The target is a DNA-binding transcriptional regulator from Rhodospirillales.

Target sequence: MTMATCHECGAEMVRDIRPMEFTYKGHTLTVQQPGWYCACGEGVLTPEDSAVTQAEYVAFRDQVDGILPPAEVRRIRKRLGLQQKQAGVVLGGGASAFGKYERKDGKPSLAMSNLLRLLDKDPSRLQEIAPEEKRA

Starting nanobody, numbered sequentially along the chain: EVQLVESGGGVVQPGGSLRLSCAASGFIFGDIYMSWVRQAPGKGPEWVSRINDDGSKTYYADSVKGRFTISRDNSKNTLYLQMNSLRPEDTALYYCARWDSPKRIIPMSSQGTLVTVSS

In silico complex, binder last:
């Protein structure tokens, strides 16, 4: 069995999952963070440990920044009756943009997120941006 | 945004020397205490060394005292570990890490640099 030793007090560290708080722009997220922990309060996170909570932290920052998550982009696009390529052509970003947003292969801008929120609130406003006769 | 990239690892014979480097970006390097941590295959992480923000105080694990020297160049945002009199038990992935003072956590970088000491 392999031991991890605390550099502050010399005690054996234990493998555990503990709550950890992140703060971003005045907002707080608490995650369950696996790591090596000492009774004295020190901890060490391996790269594998950090990876466990990375997606949760990224989603939290996006939420704080007002960026729509992939599931909401998909929901709103479908509510508007647009295919992925069509949405990118008529709303902006190009034919590949919405595929990327929905695969987590890119993020919508704050401007695109807000446009989608406004259209979600009143889908009839899509006609003002992309009249039906021009959508094919 | 915070990036730590290790380099300088390799294969050396017992008694040999290597100098590891860690390039830092995405934070104010001169304000942060830095550490080296190593992890041998199948083992838990082992702290190796720590240096304060201006480099005036250094700390070493007993297993490396007298053989390893930590240093930093704040003008180049670079951390160093000079390893002399290397032994087979020094074989490991070596990671630089910053000490996250508010959380009291040492997050190891994602890459590390491999040091192998063998005949």
């Amino acid at each position: 069995m392999t031991m991890a030793t605390c550099h502050e007090c010399g005690a054996e560290m234990v493998r555990d999952i503990r709550p950890m708080e992140f703060t971003y722009k005045g907002h707080t997220l608490t995650v369950q963070q696996p790591g090596w922990y000492c009774a004295c309060g020190e901890g060490v996170l391996t790269p594998e440990d950090s990876a466990v909570t990375q997606a949760e932290y990224v989603a939290f920052r996006d939420q704080v920044d007002g960026i729509l998550p992939p599931a909401e982009v998909r929901r709103i696009r479908k509510r508007l009756g647009l295919q992925q390529k069509q949405a990118g052509v008529v709303l902006g970003g190009g034919a590949s943009a919405f595929g990327k947003y929905e695969r987590k292969d890119g993020k919508p801008s704050l401007a695109m997120s807000n446009l989608l929120r406004l259209l979600d609130k009143d889908p009839s406003r899509l006609q003002e941006i992309a009249p039906e006769e021009k959508r094919a | 945004e915070v990036q730590l990239v290790e380099s300088g690892g390799g294969v050396v014979q017992p008694g040999g020397s290597l100098r590891l480097s860690c390039a830092a970006s995405g934070f104010i390097f001169g304000d942060i205490y830095m550490s080296w941590v190593r992890q041998a295959p199948g083992k838990g992480p082992e702290w190796v060394s720590r240096i304060n923000d201006d480099g005036s105080k250094t700390y070493y694990a007993d297993s490396v005292k007298g053989r390893f020297t930590i240093s930093r160049d704040n003008s180049k945002n670079t951390l160093y570990l000079q390893m002399n009199s290397l032994r087979p038990e020094d074989t490991a992935l070596y990671y630089c890490a910053r000490w996250d003072s508010p959380k009291r956590i040492i997050p190891m970088s994602s890459q590390g640099t491999l040091v192998t000491v063998s005949s």

All structures and outcomes here are computed predictions rather than laboratory measurements.

## Trial 1: R104Y

The binder's Arg104 forms a salt bridge with target Glu42 and a backbone hydrogen bond with target Gly43. What does tyrosine do here?

The swap is predicted to weaken binding, so the starting design remains the incumbent, the best so far. No reliable pose emerges, though a bulky, neutral ring may be a poor match for this acidic spot.

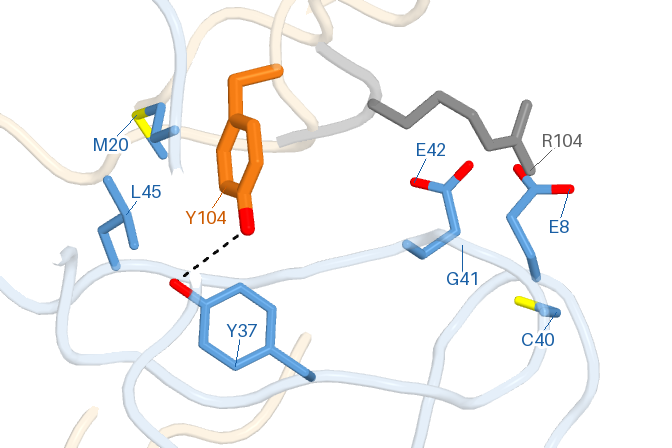
R104Y near target Gly41 and Glu42, with the old side chain gray, the new one orange and target residues blue. These views use one predicted model apiece and draw its polar contacts as dashes; the description keeps to bonds found in a majority of the models.

## Trial 2: R104N and I106F

Binder Arg104 pairs with target Glu42, while binder Ile106 makes backbone hydrogen bonds to target Gly43 and Leu45. What if they become asparagine and phenylalanine?

Predicted binding is about the same, and the incumbent stays. The binder shifts, leaving Asn104 without a consistent partner and placing Phe106 against target Phe22 and Tyr57. The aromatic contacts may offset the lost salt bridge.

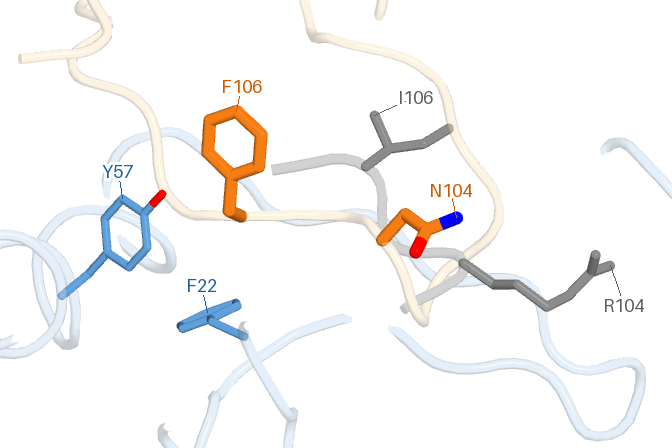
R104N and I106F with target Phe22 and Tyr57, the old binder overlaid on the new pose.

## Trial 3: R50Y

Binder Arg50 rests against and hydrogen-bonds to target His7, and forms a salt bridge with target Glu8. How does tyrosine compare?

By the model, this variant is less likely to bind. Its placement is uncertain, but tyrosine may lack the reach and charge that suit this polar patch.

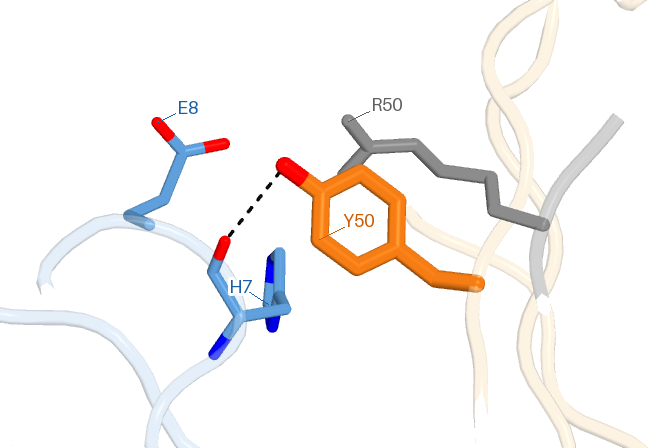
R50Y beside target His7 and Glu8.

## Trial 4: P107S

Binder Pro107 only grazes target Leu45. What happens with serine?

Predicted binding is stronger, and P107S joins the incumbent. Serine also just brushes Leu45. Elsewhere, binder Gly44 gains a backbone hydrogen bond to target Met3, while binder Lys43 and Met108 lose contact with target Thr2 and Val44, respectively. Removing proline's rigid ring may let the loop settle better.

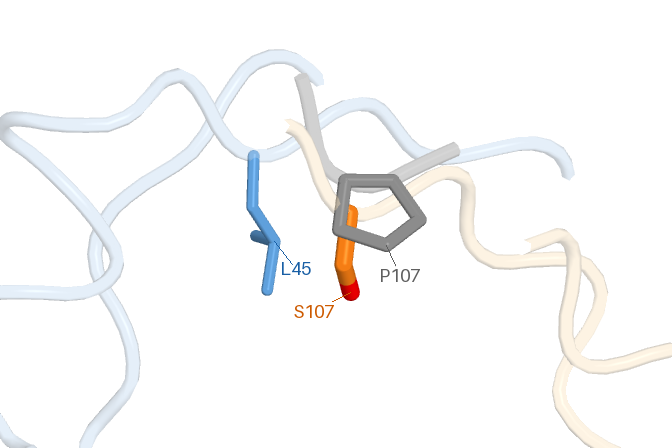
P107S beside target Leu45.

## Trial 5: K103G and S107N

Binder Lys103 lies against target Met20 and hydrogen-bonds to the backbone of target Glu21, while binder Ser107 skims target Leu45. What do glycine and asparagine do in their places?

Together they are predicted to weaken binding greatly, and no dependable pose is found. Glycine may loosen the loop and give up the Met20 contact, but the effects of the swaps cannot be separated.

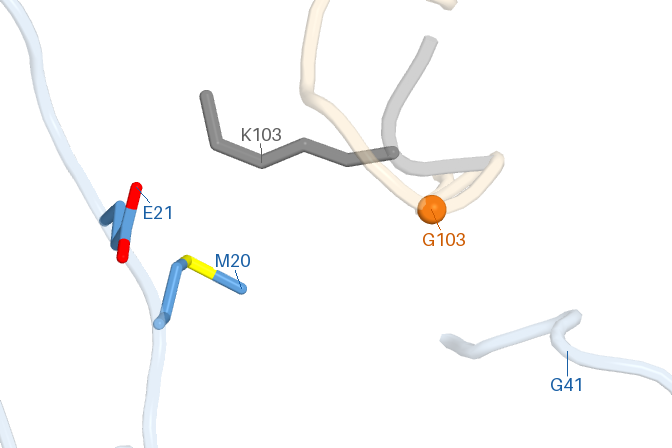
K103G near target Met20, Glu21 and Gly41.

## Trial 6: I105N

Binder Ile105 nestles against target Met20, Gly43 and Leu45. How does asparagine fare?

Predicted binding is weaker. Of those partners, Asn105 keeps only Gly43, and binder Gly44 loses its bond to target Met3. A polar amide probably suits the greasy methionine and leucine side chains poorly.

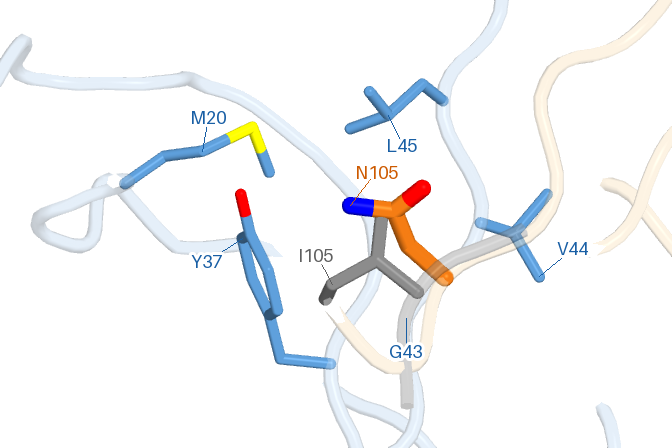
I105N among target Met20, Gly43 and Leu45.

## Trial 7: R104Y

With Ser107 in the incumbent, binder Arg104 still engages target Glu42 and Gly43. What does tyrosine do in this setting?

The swap is again predicted to weaken binding. There is no trustworthy pose to inspect, but the penalty appears with either proline or serine at binder position 107.

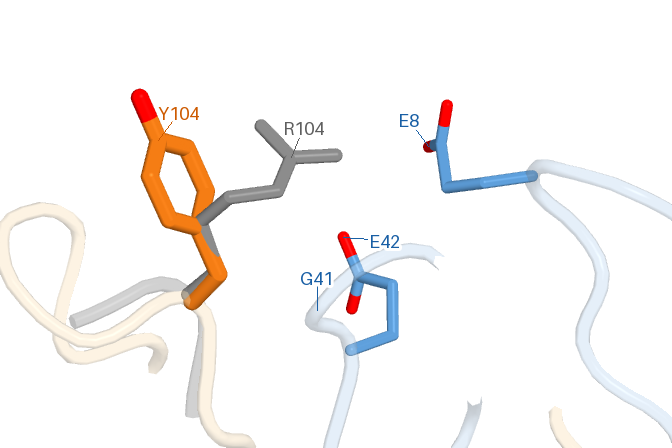
R104Y near target Glu8, Gly41 and Glu42.

## Trial 8: W99P and R104N

Target Glu42 accepts a hydrogen bond from binder Trp99 and pairs with binder Arg104. What if these binder residues become proline and asparagine?

Predicted binding hardly changes, so the incumbent stands. Pro99 makes no lasting contact, but Asn104 hydrogen-bonds to the backbone of target Gly41 and keeps the Gly43 bond. Binder Asp100 and Pro102 now meet target Met20, and binder Ile105 reaches target Tyr37. These gains may compensate for releasing Glu42.

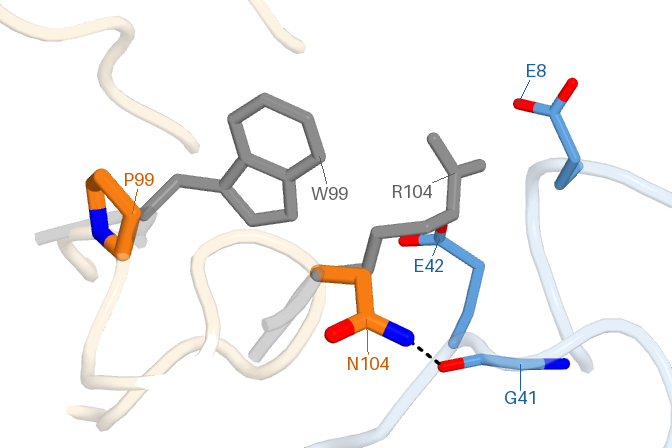
W99P and R104N near target Glu8, Gly41 and Glu42.

## Trial 9: I105Q

Binder Ile105 contacts target Met20, Gly43 and Leu45. What does the longer glutamine do?

The model makes this variant less likely to bind. Gln105 retains only Gly43, although binder Arg104 gains a hydrogen bond to the backbone of target Cys40. The resemblance to asparagine suggests that polarity matters more here than reach.

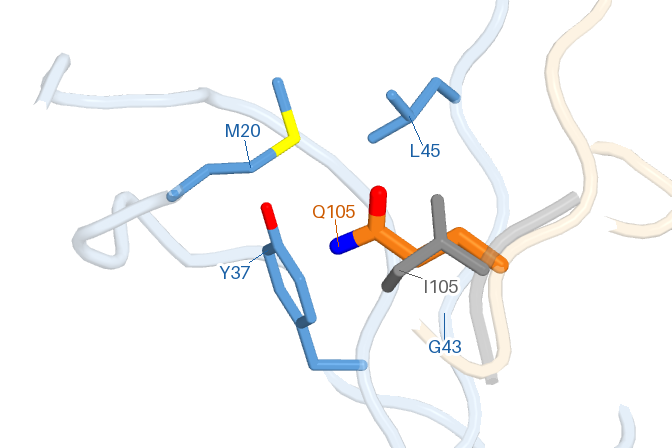
I105Q among target Met20, Tyr37, Gly43 and Leu45.

## Trial 10: S107I

Binder Ser107 makes only glancing contact with target Leu45. How does isoleucine compare?

S107I is predicted to strengthen binding and is carried forward. Ile107 itself just brushes target Leu45 and Ser50, but binder Lys103, Ile106 and Met108 gain contacts with target Phe22, His7 and Val44, respectively. Binder Trp99 loses its hydrogen bond to target Glu42. The branched side chain may help indirectly by favoring an extended backbone.

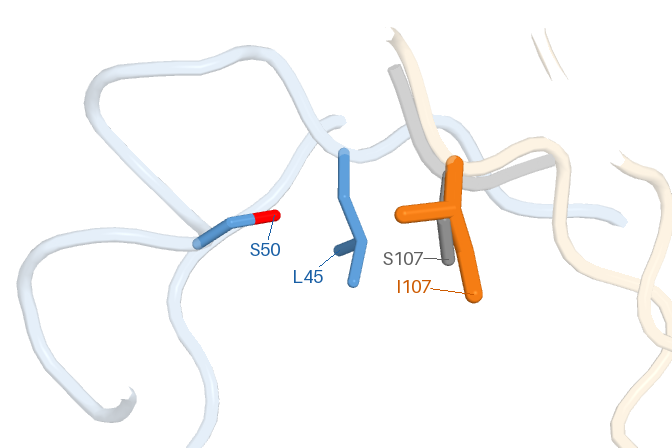
S107I beside target Leu45 and Ser50.

## Trial 11: K103N and I106M

Binder Lys103 touches target Met20 and Phe22. Binder Ile106 touches target His7 and Val44 and makes backbone bonds to Gly43 and Leu45. What follows from asparagine at 103 and methionine at 106?

Predicted binding is stronger, and both swaps enter the incumbent. Asn103 keeps Met20 and hydrogen-bonds to the backbone of target Glu21, while Met106 preserves isoleucine's contacts. Binder Ile105 trades target Met20 for Tyr37 and Val44, and binder Arg50 settles against target His7. The loop may fit more snugly, though neither swap can be credited alone.

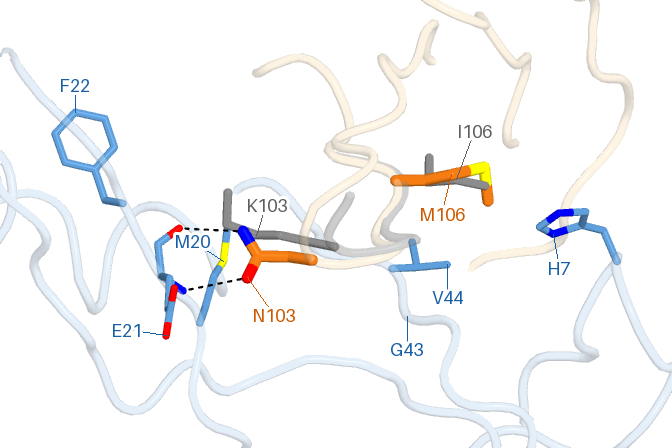
K103N and I106M with target His7, Met20, Glu21 and Val44.

## Trial 12: I107D

Binder Ile107 now rests on target Leu45. What does aspartate do there?

This swap is predicted to weaken binding. Binder Asp107 and Ser109 hydrogen-bond to target Ser50, but position 107 gives up Leu45, and binder Ile105 leaves target Val44. The new bonds probably do not repay the cost of placing a charge beside a nonpolar surface.

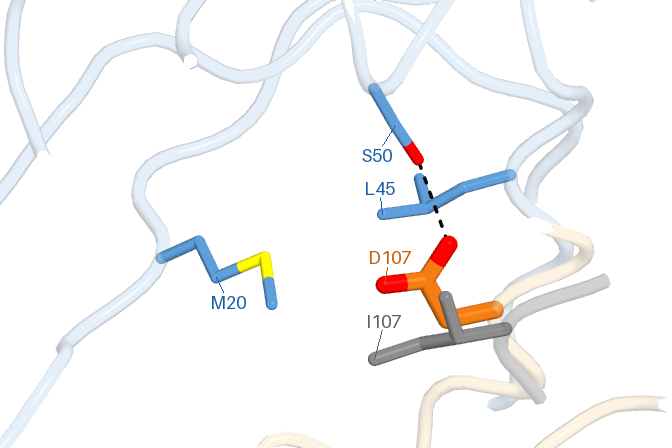
I107D near target Met20, Leu45 and Ser50.

## Trial 13: M108L

Binder Met108 lies along target Val44 through Pro47 and makes a backbone bond to Leu45. How does leucine fare?

Predicted binding is essentially unchanged, and the incumbent keeps methionine. Leu108 loses Val44 but preserves the rest, suggesting that either nonpolar side chain covers this surface adequately.

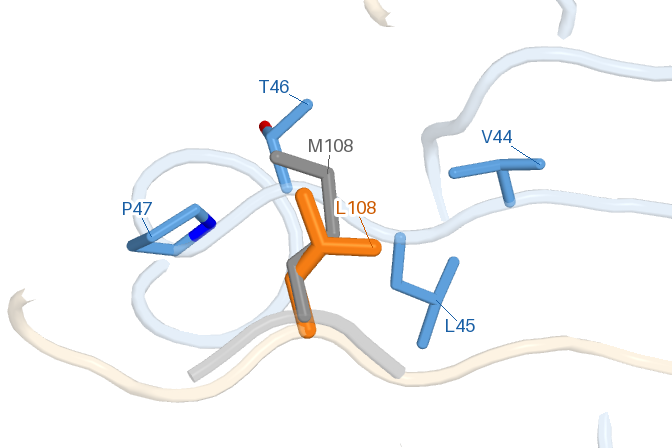
M108L along target Val44, Leu45, Thr46 and Pro47.

## Trial 14: I105W and I107F

Binder Ile105 contacts target Tyr37 and Gly43 through Leu45, and binder Ile107 also meets Leu45. What if both become aromatic?

Predicted binding is far weaker. Yet Trp105 spreads to target Met20, Gln33 and Glu42 and hydrogen-bonds to the Gly41 backbone, while Phe107 touches target Met20 and Leu45. Position 105 loses target Val44, and binder Trp99 loses Glu42. The contacts do not readily explain so large a drop, though crowding is possible.

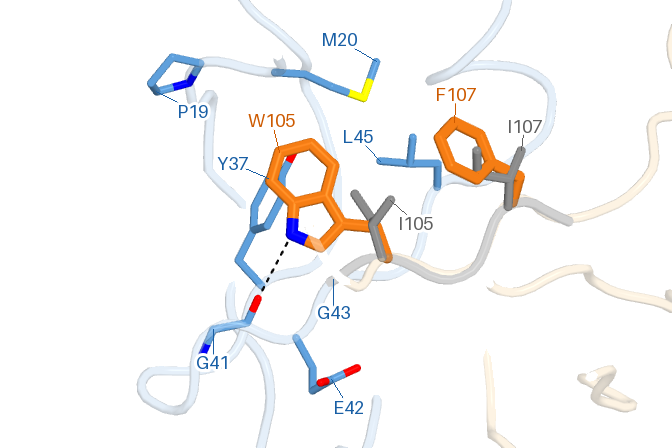
I105W and I107F among target Met20, Tyr37, Glu42 and Leu45.

## Trial 15: R104P and I107L

Binder Arg104 engages target Cys40, Glu42 and Gly43, while binder Ile107 touches target Leu45. What do proline and leucine do in their places?

The variant is much less likely to bind, by the model. Leu107 keeps Leu45, but Pro104 sits against target Gly41, without the salt bridge or the Cys40 bond. Binder Ile105 and Met106 also lose target Val44. Proline may distort the loop, although it is not tested alone.

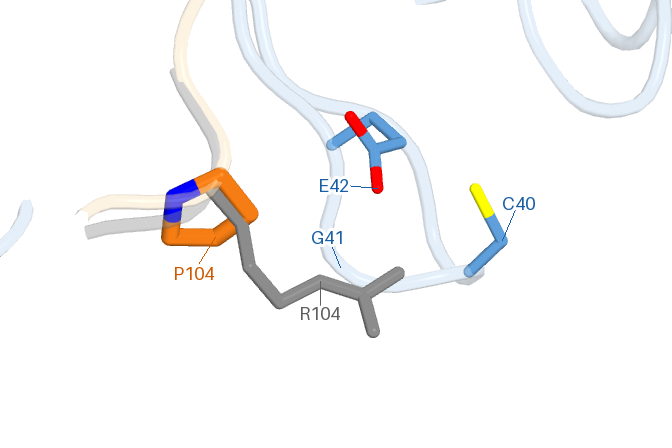
R104P beside target Cys40, Gly41 and Glu42.

## Trial 16: W99N

Binder Trp99 leans against target Glu42. What happens with asparagine?

The swap is predicted to weaken binding sharply. Asn99 finds no stable partner, binder Arg104 loses its salt bridge to Glu42, and binder Ile105 leaves target Tyr37. Tryptophan may brace the salt bridge, which would fit its loss being tolerated in trial 8, where arginine is also replaced.

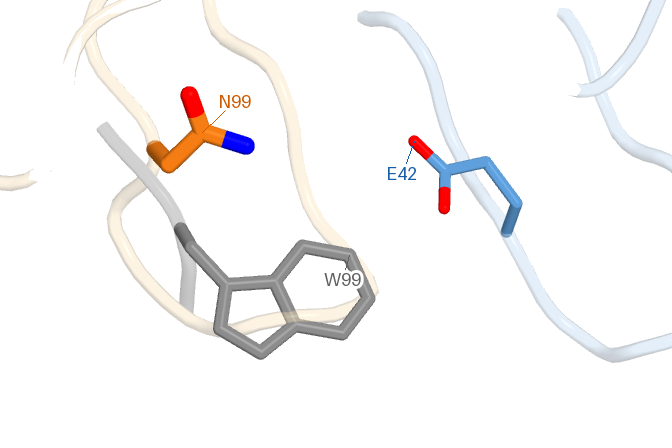
W99N beside target Glu42.

## What the target wants

The best design comes from trial 11 and differs from the start by K103N, I106M and P107I. Its predicted binding is far stronger than the start's, with moderate confidence in the modelled interface.

Final sequence: EVQLVESGGGVVQPGGSLRLSCAASGFIFGDIYMSWVRQAPGKGPEWVSRINDDGSKTYYADSVKGRFTISRDNSKNTLYLQMNSLRPEDTALYYCARWDSPNRIMIMSSQGTLVTVSS

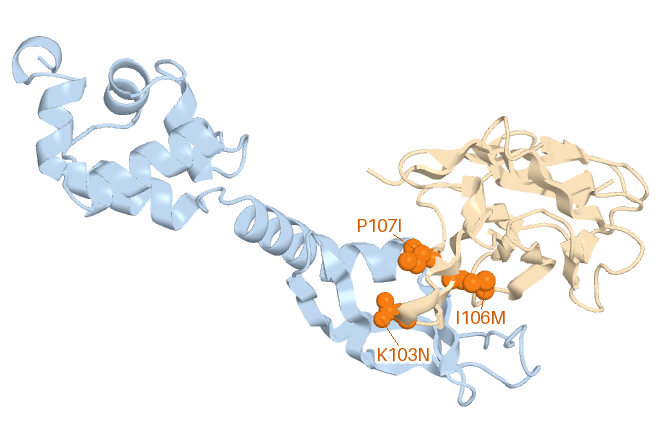
The final complex, with the target pale blue, the binder pale orange and side chains that differ from the start as orange spheres.

The predictions favor a binder loop that runs along the target's Gly41 to Leu45 strand, held by backbone hydrogen bonds from binder positions 104, 106 and 108. Medium-sized nonpolar side chains suit this stretch: isoleucine at 105 and 107, and methionine or leucine at 108. Asn103 and Met106 are favored as a pair. Binder Arg104 and Trp99 work together at target Glu42, while binder Arg50 holds target His7.

The predictions disfavor polar amides at binder position 105, aspartate at 107, tyrosine at 50 or 104, and asparagine at 99. Gly103, Pro104 and aromatic rings at 105 and 107 also merit caution, though that evidence comes only from paired swaps.